Side-chain recognition between a minibinder and an acyl-CoA-binding protein

A phenylalanine on one of the target's helices was the most distinctive residue of the site, with a pair of loop methionines beside it and charged residues nearby. The target was an acyl-CoA-binding protein from Gammaproteobacteria, and the binder was a three-helix minibinder of 65 residues.

Target sequence: MTFSQFCRRAIMPFHTQTVKDYAMSDLQKAFEEALNYVKTAEGDFSPSNEMKLEMYALYKQASEGDVSGSRPGMMDFVGRAKYDAWSKLQGVSKDEAMQRYVDVIADLKKRYS

Starting binder sequence: SREEWEELKEELKELAREVAEKSGQSYEDVEFGMSAEFEEKRKEGPEAVREFLREYREAAEEHFP

Backbone model:
């Protein structure tokens, strides 16, 4: 399962860019490039499950901030893992989450290039 | 010990197969979620993992008798 498929399956849409036309900071540009890399790099890009959860959690923290809602039930296996990973980032600013996401993707690019 | 951790991981996989079959969820999804929680419980030691597996087995029996 690709990272893009992982993000879509829990009814949690990938971030879309259609409504933002403002000039972006260098950090925001780097974040958008990292997201695009992940969407398009399926064949050569095979992160571990731990990395998939970290990437998901950083994406959610960067886009939505602190975890919201209640922890999913025991039989919602993927949802529970996603929630728990995101909840560990409570208090991390959106900008810090963006920077960490960019750094994680840069590391993965080095491993898979 | 390495042998103990390998046995616990095999127990997880067996439980994940049973839960996937009974729940109709894919083995990949069930194993993914259980393994994520396994790694967190592993930090607390093998007894914490045994308790976690027992809890999942009991929950599965309640949901899919």
């Amino acid at each position: 399962m690709t990272f893009s498929q992982f993000c879509r399956r829990a009814i949690m849409p990938f971030h879309t860019q259609t409504v933002k036309d403002y000039a972006m900071s260098d950090l925001q540009k780097a974040f958008e490039e990292a997201l695009n890399y992940v969407k398009t790099a399926e064949g050569d890009f095979s992160p571990s499950n731990e990395m998939k959860l970290e990437m998901y959690a950083l994406y959610k923290q960067a886009s939505e901030g602190d975890v919201s809602g209640s922890r999913p039930g025991m039989m919602d296996f993927v949802g529970r893992a996603k929630y728990d990973a995101w909840s560990k980032l409570q208090g991390v600013s959106k900008d810090e989450a963006m920077q960490r996401y960019v750094d994680v993707i840069a590391d993965l690019k080095k491993r898979y290039s | 010990s390495r042998e103990e951790w390998e046995e616990l991981k095999e127990e997880l996989k067996e439980l994940a197969r049973e839960v996937a079959e009974k729940s109709g969820q894919s083995y990949e999804d069930v194993e993914f979620g259980m393994s994520a929680e396994f790694e967190e419980k592993r930090k607390e030691g093998p007894e914490a993992v045994r308790e976690f597996l027992r809890e999942y087995r009991e929950a599965a029996e309640e949901h899919f008798p």

All structures and effects described here were computed, and none was confirmed by experiment.

In the starting design, which served as the first lead, binder residues V19, Q25, V30, M34 and Y56 surrounded that phenylalanine, target F77. Along the binder's second helix, F32 lay against target F6, N49, L53, V78 and A81, while D29, E37 and E40 formed salt bridges with basic target residues. The third helix covered target M74 and M75.

Variant 1. The substitution E37->F, in the second helix, gave a much lower predicted affinity. The glutamate had formed salt bridges with target R71 and R80, which a phenyl ring cannot do. The variant could not be placed reliably on the target, so it is only an inference that, in this sequence, the ring failed to make up for the lost charge pairing.

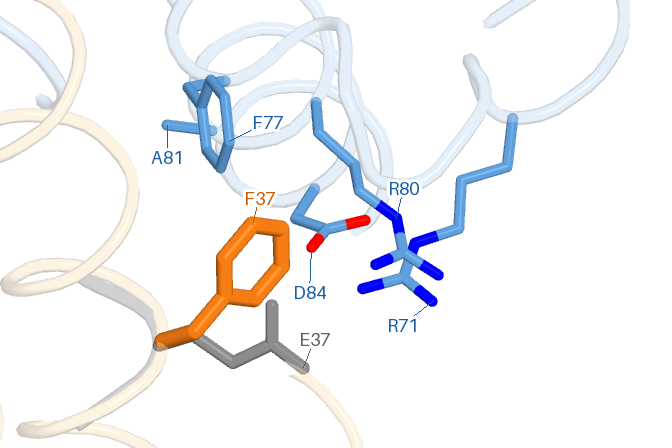
E37->F laid onto the earlier pose near target R71, R80 and D84, with the old side chain in gray, the new one in orange and target residues in blue. Each close-up shows one of several predicted models, with close polar atoms joined by dashes; the text follows the consensus of the predictions, so the two can differ.

Variant 2. Together, E40->M and Y56->F were computed to be strongly unfavorable. In the current lead, E40 paired with target K88. Y56, on the third helix, rested against target M74, M75 and F77 and made hydrogen bonds to R80 and the M74 backbone. No dependable complex emerged. Removal of either the carboxylate or the hydroxyl could have been responsible.

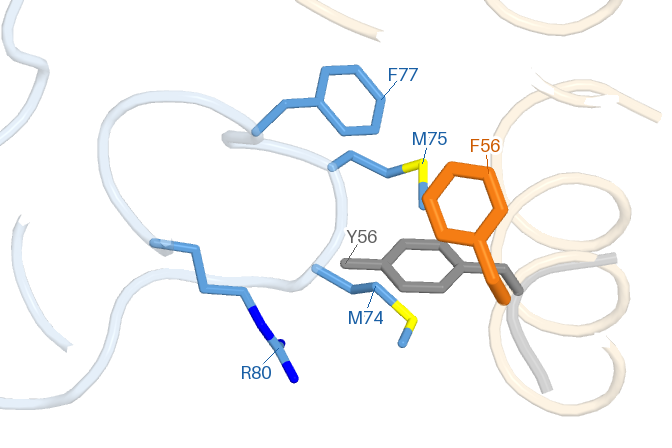
Y56->F beside target M74, M75, F77 and R80.

Variant 3. With Q25->K and Y56->R, predicted affinity was far lower. Q25, in the loop after the first helix, had touched target F77 and made a hydrogen bond to the M75 backbone. The new binding mode was uncertain, but both substitutions put positive charge where the current lead met a nonpolar patch, and an arginine at position 56 might also have been repelled by target R80.

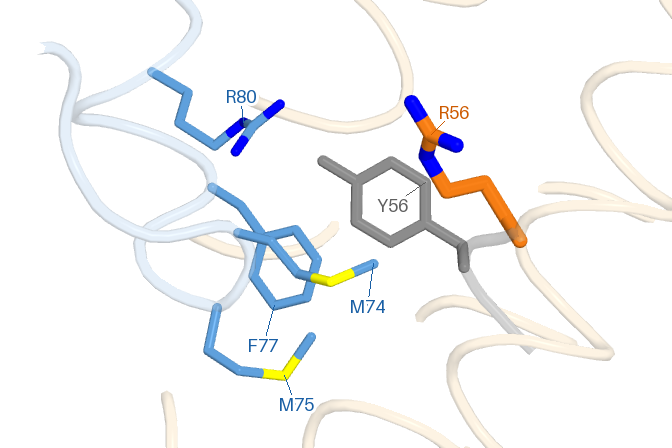
Y56->R with target M74, M75, F77 and R80.

Variant 4. The pair V19->I and Q25->M gave a higher predicted affinity, and this variant became the current lead. On the first helix, I19 kept the valine's contact with target F77. M25 gave up the glutamine's hydrogen bond and lay against both M75 and F77 of the target, while binder Y56 lost its bond to the target M74 backbone. Fuller nonpolar packing apparently outweighed these polar losses, although the share of each substitution was not separated.

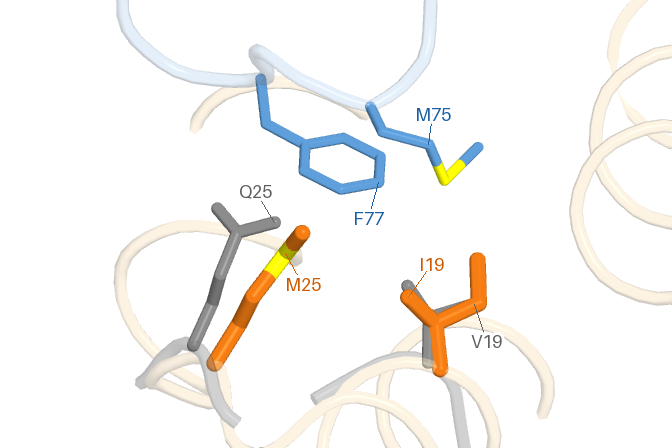
Q25->M and V19->I next to target M75 and F77.

Variant 5. E39->R, in the second helix, was computed to be favorable and was carried forward. The glutamate had only grazed target E50, a residue of the same charge. Arginine lay along E50 and formed a salt bridge with it. The gain belonged to this substitution alone, and it probably came from complementary charge together with the reach of the longer side chain.

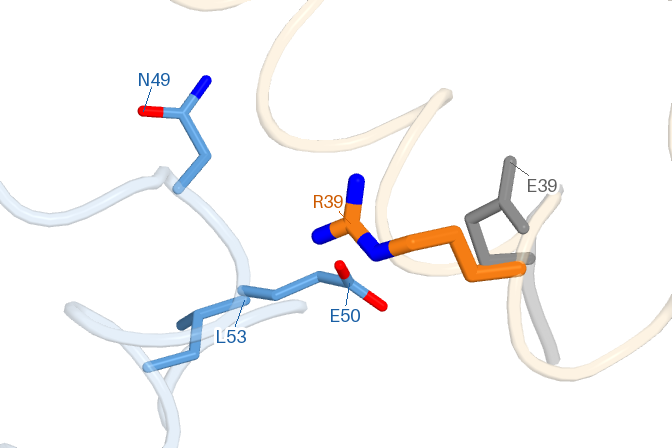
E39->R near target N49, E50 and L53.

Variant 6. Predicted affinity was higher with M34->L, E37->F and A59->E, and all three entered the current lead. L34 preserved the contact with target F77, and E59, on the third helix, reached target M75 as well as M74. F37 traded the salt bridges to target R71 and R80 for packing against R80 and A81, and it removed a negative charge from beside target D84. The same substitution had been strongly unfavorable in variant 1, which suggests that its effect depended on the surrounding binder residues. None of the three could be credited individually.

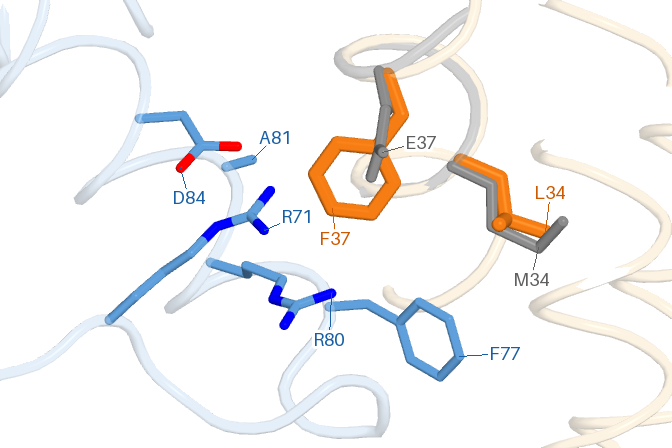
E37->F and M34->L among target R71, F77, R80, A81 and D84.

Variant 7. F32->W, in the second helix, left predicted affinity much lower. Tryptophan retained the phenylalanine's contacts with target N49, L53, V78 and A81, reached F6 and made a hydrogen bond to N49. Binder E28 also gained a hydrogen bond to the backbone of target M1. These added contacts did not explain the loss, though the larger ring may have fitted the site less well.

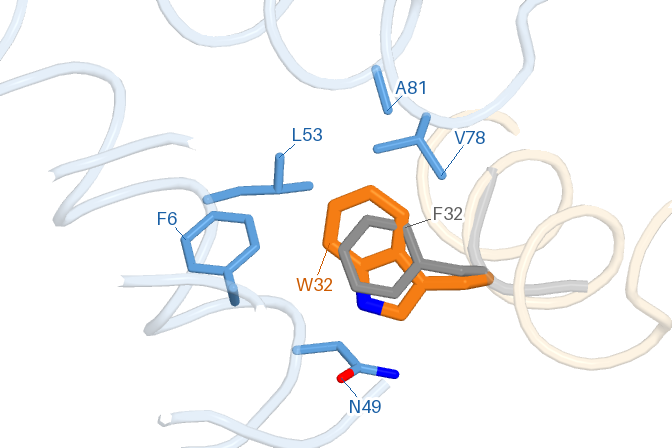
F32->W with target F6, N49, L53, V78 and A81, the old binder laid onto the new pose.

Variant 8. V30->I was computed to be about neutral, and the current lead was kept. Either side chain touched target F77 from the second helix, while binder M25 lost its contact with target M75 in the variant. The position seemed to have room for an extra methylene group without profiting from it.

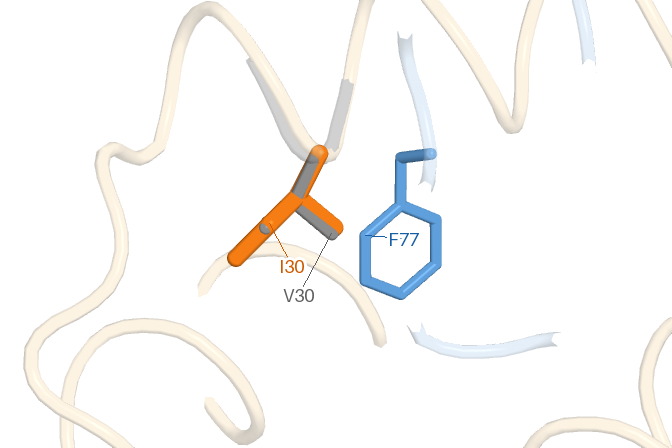
V30->I beside target F77, the old binder laid onto the new pose.

Variant 9. The substitution A36->V was computed to be highly unfavorable. Alanine, on the second helix, had made only glancing contact with target L53 and A81. Valine pressed against both, and binder F32 lost its own contact with A81. A plausible reading is that the branched side chain acted as a wedge where the two proteins approached closely.

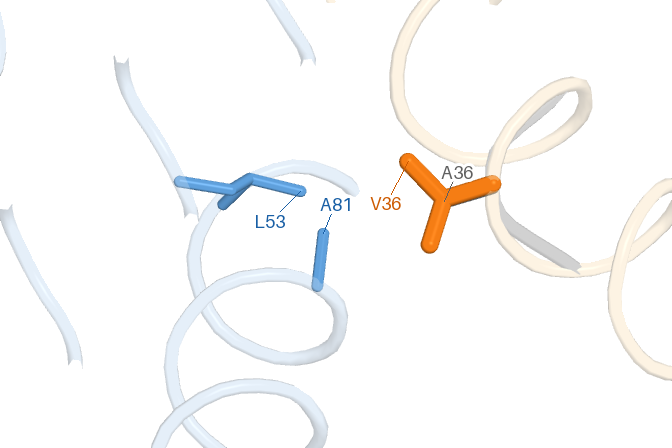
A36->V facing target L53 and A81, the old binder laid onto the new pose.

Variant 10. Combining M25->V, G33->V and F37->Y made predicted affinity far lower. V25 no longer held target M75 or F77. V33 met F77 where glycine had scarcely reached the target, and Y37 exchanged packing on target R80 and A81 for a hydrogen bond to D84. Elsewhere, binder D29 moved from target V78 to F3, binder F32 left A81 and gained F3 and E50, and binder R39 lost its packing with E50. So broad a rearrangement suggested a displaced second helix, but it could not be traced to one substitution.

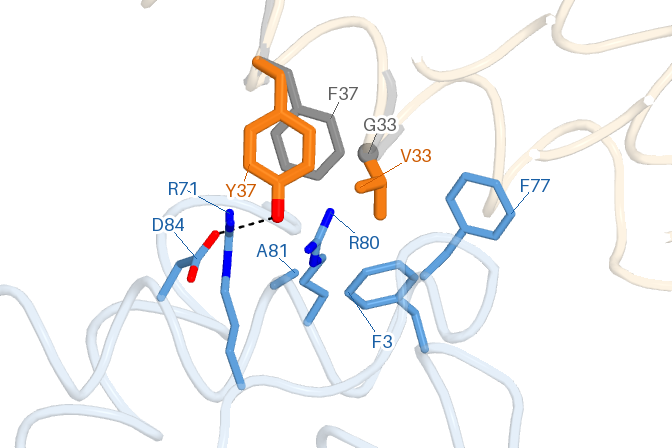
F37->Y and G33->V near target F77, R80, A81 and D84, the old binder laid onto the new pose.

Variant 11. After K13->L, predicted affinity was essentially unchanged, and the substitution was not retained. Neither lysine nor leucine at this first-helix position made lasting contact with the target, which probably explains why charge and hydrophobicity mattered so little there.

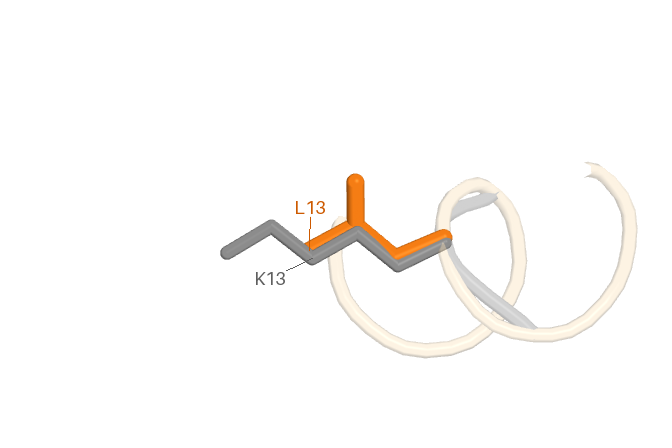
K13->L with the old binder laid onto the new pose and no target residue near enough to be drawn.

Variant 12. The set F32->H, L34->F and E59->A was computed to be very unfavorable. In the current lead, F32 covered target N49, L53, V78 and A81, L34 touched F77, and E59 lay against M74 and M75. The variant had no trustworthy placement. A polar imidazole on a largely nonpolar patch, crowding beside F77 and a shorter reach toward the methionines were all possible causes.

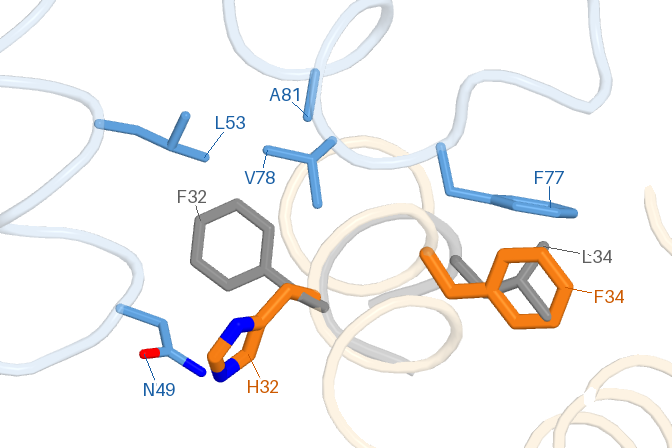
F32->H and L34->F laid onto the earlier pose, with target N49, L53, F77, V78 and A81.

Variant 13. A much lower predicted affinity followed from L34->M, Y56->G and E59->A. The complex was too uncertain for new contacts to be read. Positions 34 and 59 had simply regained their starting residues, so suspicion fell on G56. Glycine removed the ring that covered target M74, M75 and F77 and the hydrogen bond to R80, and it also tends to destabilize helices.

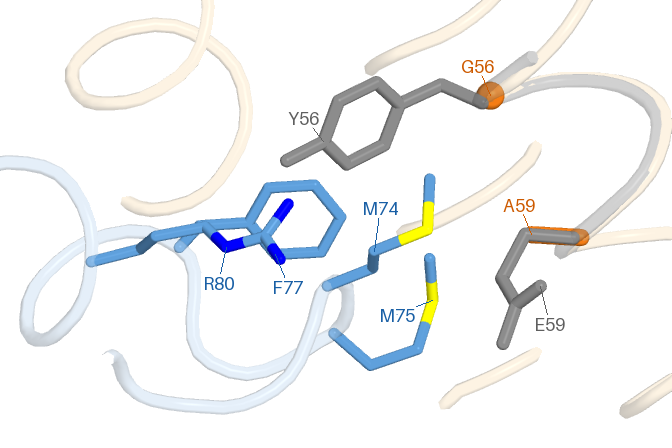
Y56->G and E59->A laid onto the earlier pose, with target M74, M75, F77 and R80.

Variant 14. L34->M and Y56->G, with E59 left in place, were computed to be strongly unfavorable. Again no reliable binding mode was found, so keeping the glutamate that had touched the target methionines was no remedy. Loss of the tyrosine remained the likelier cause, since M34 had contacted target F77 in earlier leads, but Y56->G was not tested alone.

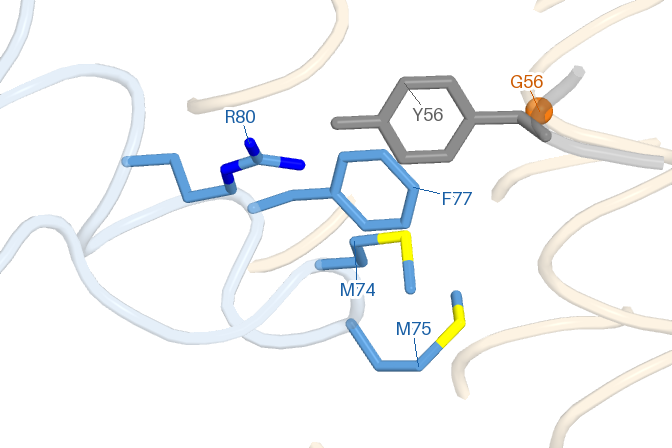
Y56->G opposite target M74, M75, F77 and R80.

Variant 15. Predicted affinity was far lower for G33->F, R39->K and E40->Y, all in the second helix. G33 had sat at the edge of contact with target F77 and A81, R39 had rested on E50, and E40 had paired with K88. The variant's position on the target was unresolved. Lysine conserved the charge at position 39, so a bulky ring in place of glycine and the loss of the salt bridge to K88 seemed the more probable causes.

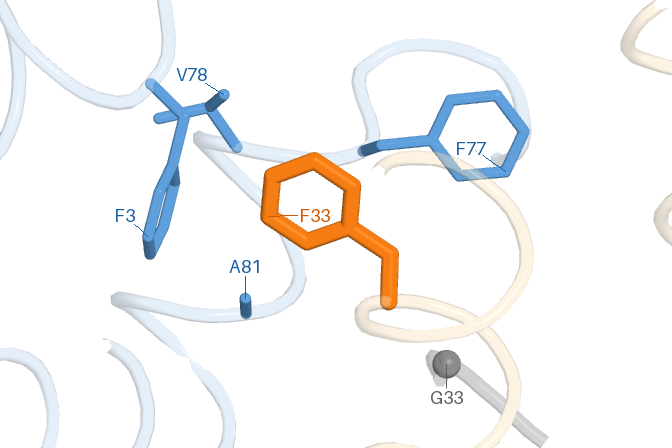
G33->F among target F3, F77, V78 and A81.

Variant 16. The combination of R39->L, Y56->V and A60->V was computed to be highly unfavorable. Without a dependable structure, only the old contacts offered clues. Leucine removed the positive charge beside target E50, and V56 could supply neither the tyrosine's broad ring nor its hydrogen bond to target R80. V60 added bulk on the third helix where alanine had just brushed target M75. Any of these might have contributed.

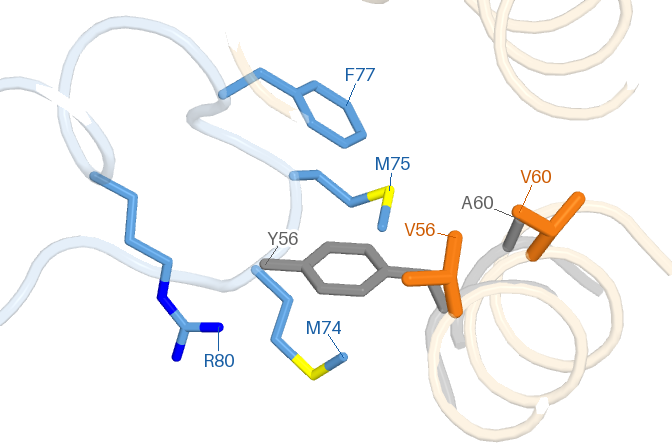
Y56->V and A60->V laid onto the earlier pose, with target M74, M75, F77 and R80.

Variant 17. V30->H resulted in a much lower predicted affinity. Histidine lost the valine's contact with target F77 and only skimmed V78. Binder I19 and M25 also parted from F77, and M25 from target M75, while binder L12 and F37 came against F77 and binder F32 reached target K52. Since isoleucine had been tolerated here, the polarity or shape of the imidazole probably disrupted the nonpolar pocket around F77.

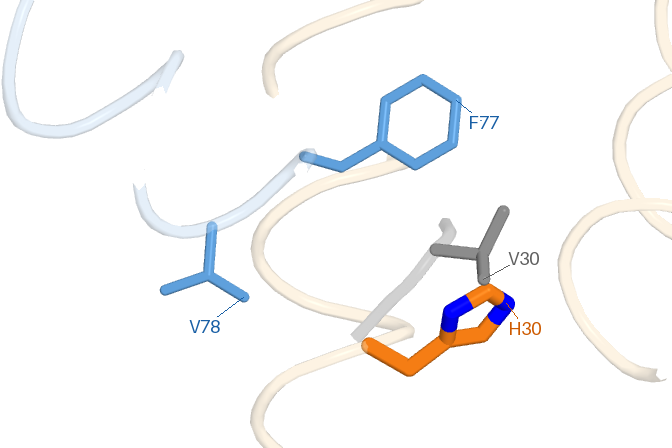
V30->H near target F77 and V78, the old binder laid onto the new pose.

The best design overall was variant 6, which carried V19->I, Q25->M, M34->L, E37->F, E39->R and A59->E. Its predicted affinity was far higher than that of the starting design, and its interface was modelled with confidence.

Final binder sequence: SREEWEELKEELKELAREIAEKSGMSYEDVEFGLSAFFREKRKEGPEAVREFLREYREEAEEHFP

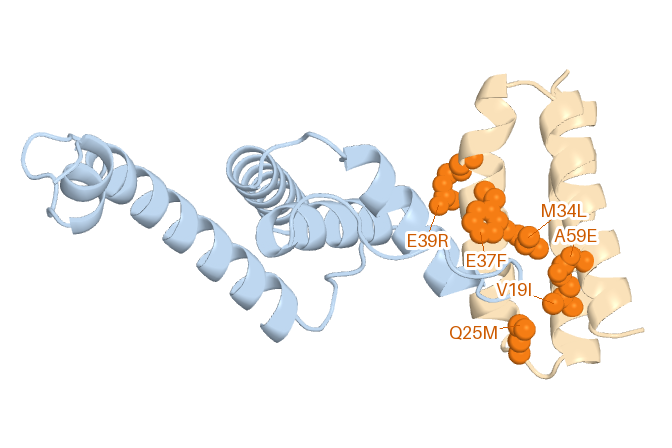
The whole final complex, with the target in pale blue, the binder in pale orange and the side chains that differ from the start as orange spheres.

Against this target, the predictions favored a nonpolar enclosure for target F77, built from binder I19, M25, V30, L34 and Y56, with valine or isoleucine at position 30. Tyrosine suited position 56, where it covered target M74 and M75 and bonded to R80. Every variant that replaced it was computed to be far worse, though each carried other substitutions too. Binder E59, H63 and F64 completed the cover of the target's methionine loop.

Along the second helix, the predictions favored phenylalanine at position 32 against target L53, V78 and A81, and arginine at 39 beside target E50, while the best design also kept glutamate at 40 opposite target K88. Phenylalanine at 37 was accommodated only alongside other substitutions. The changes to avoid were histidine at 30, tryptophan at 32 and valine at 36, and, less certainly, larger residues at 33 or positive charge beside the target methionines. Small residues facing target A81 appeared to serve the binder better than larger ones that made additional contact.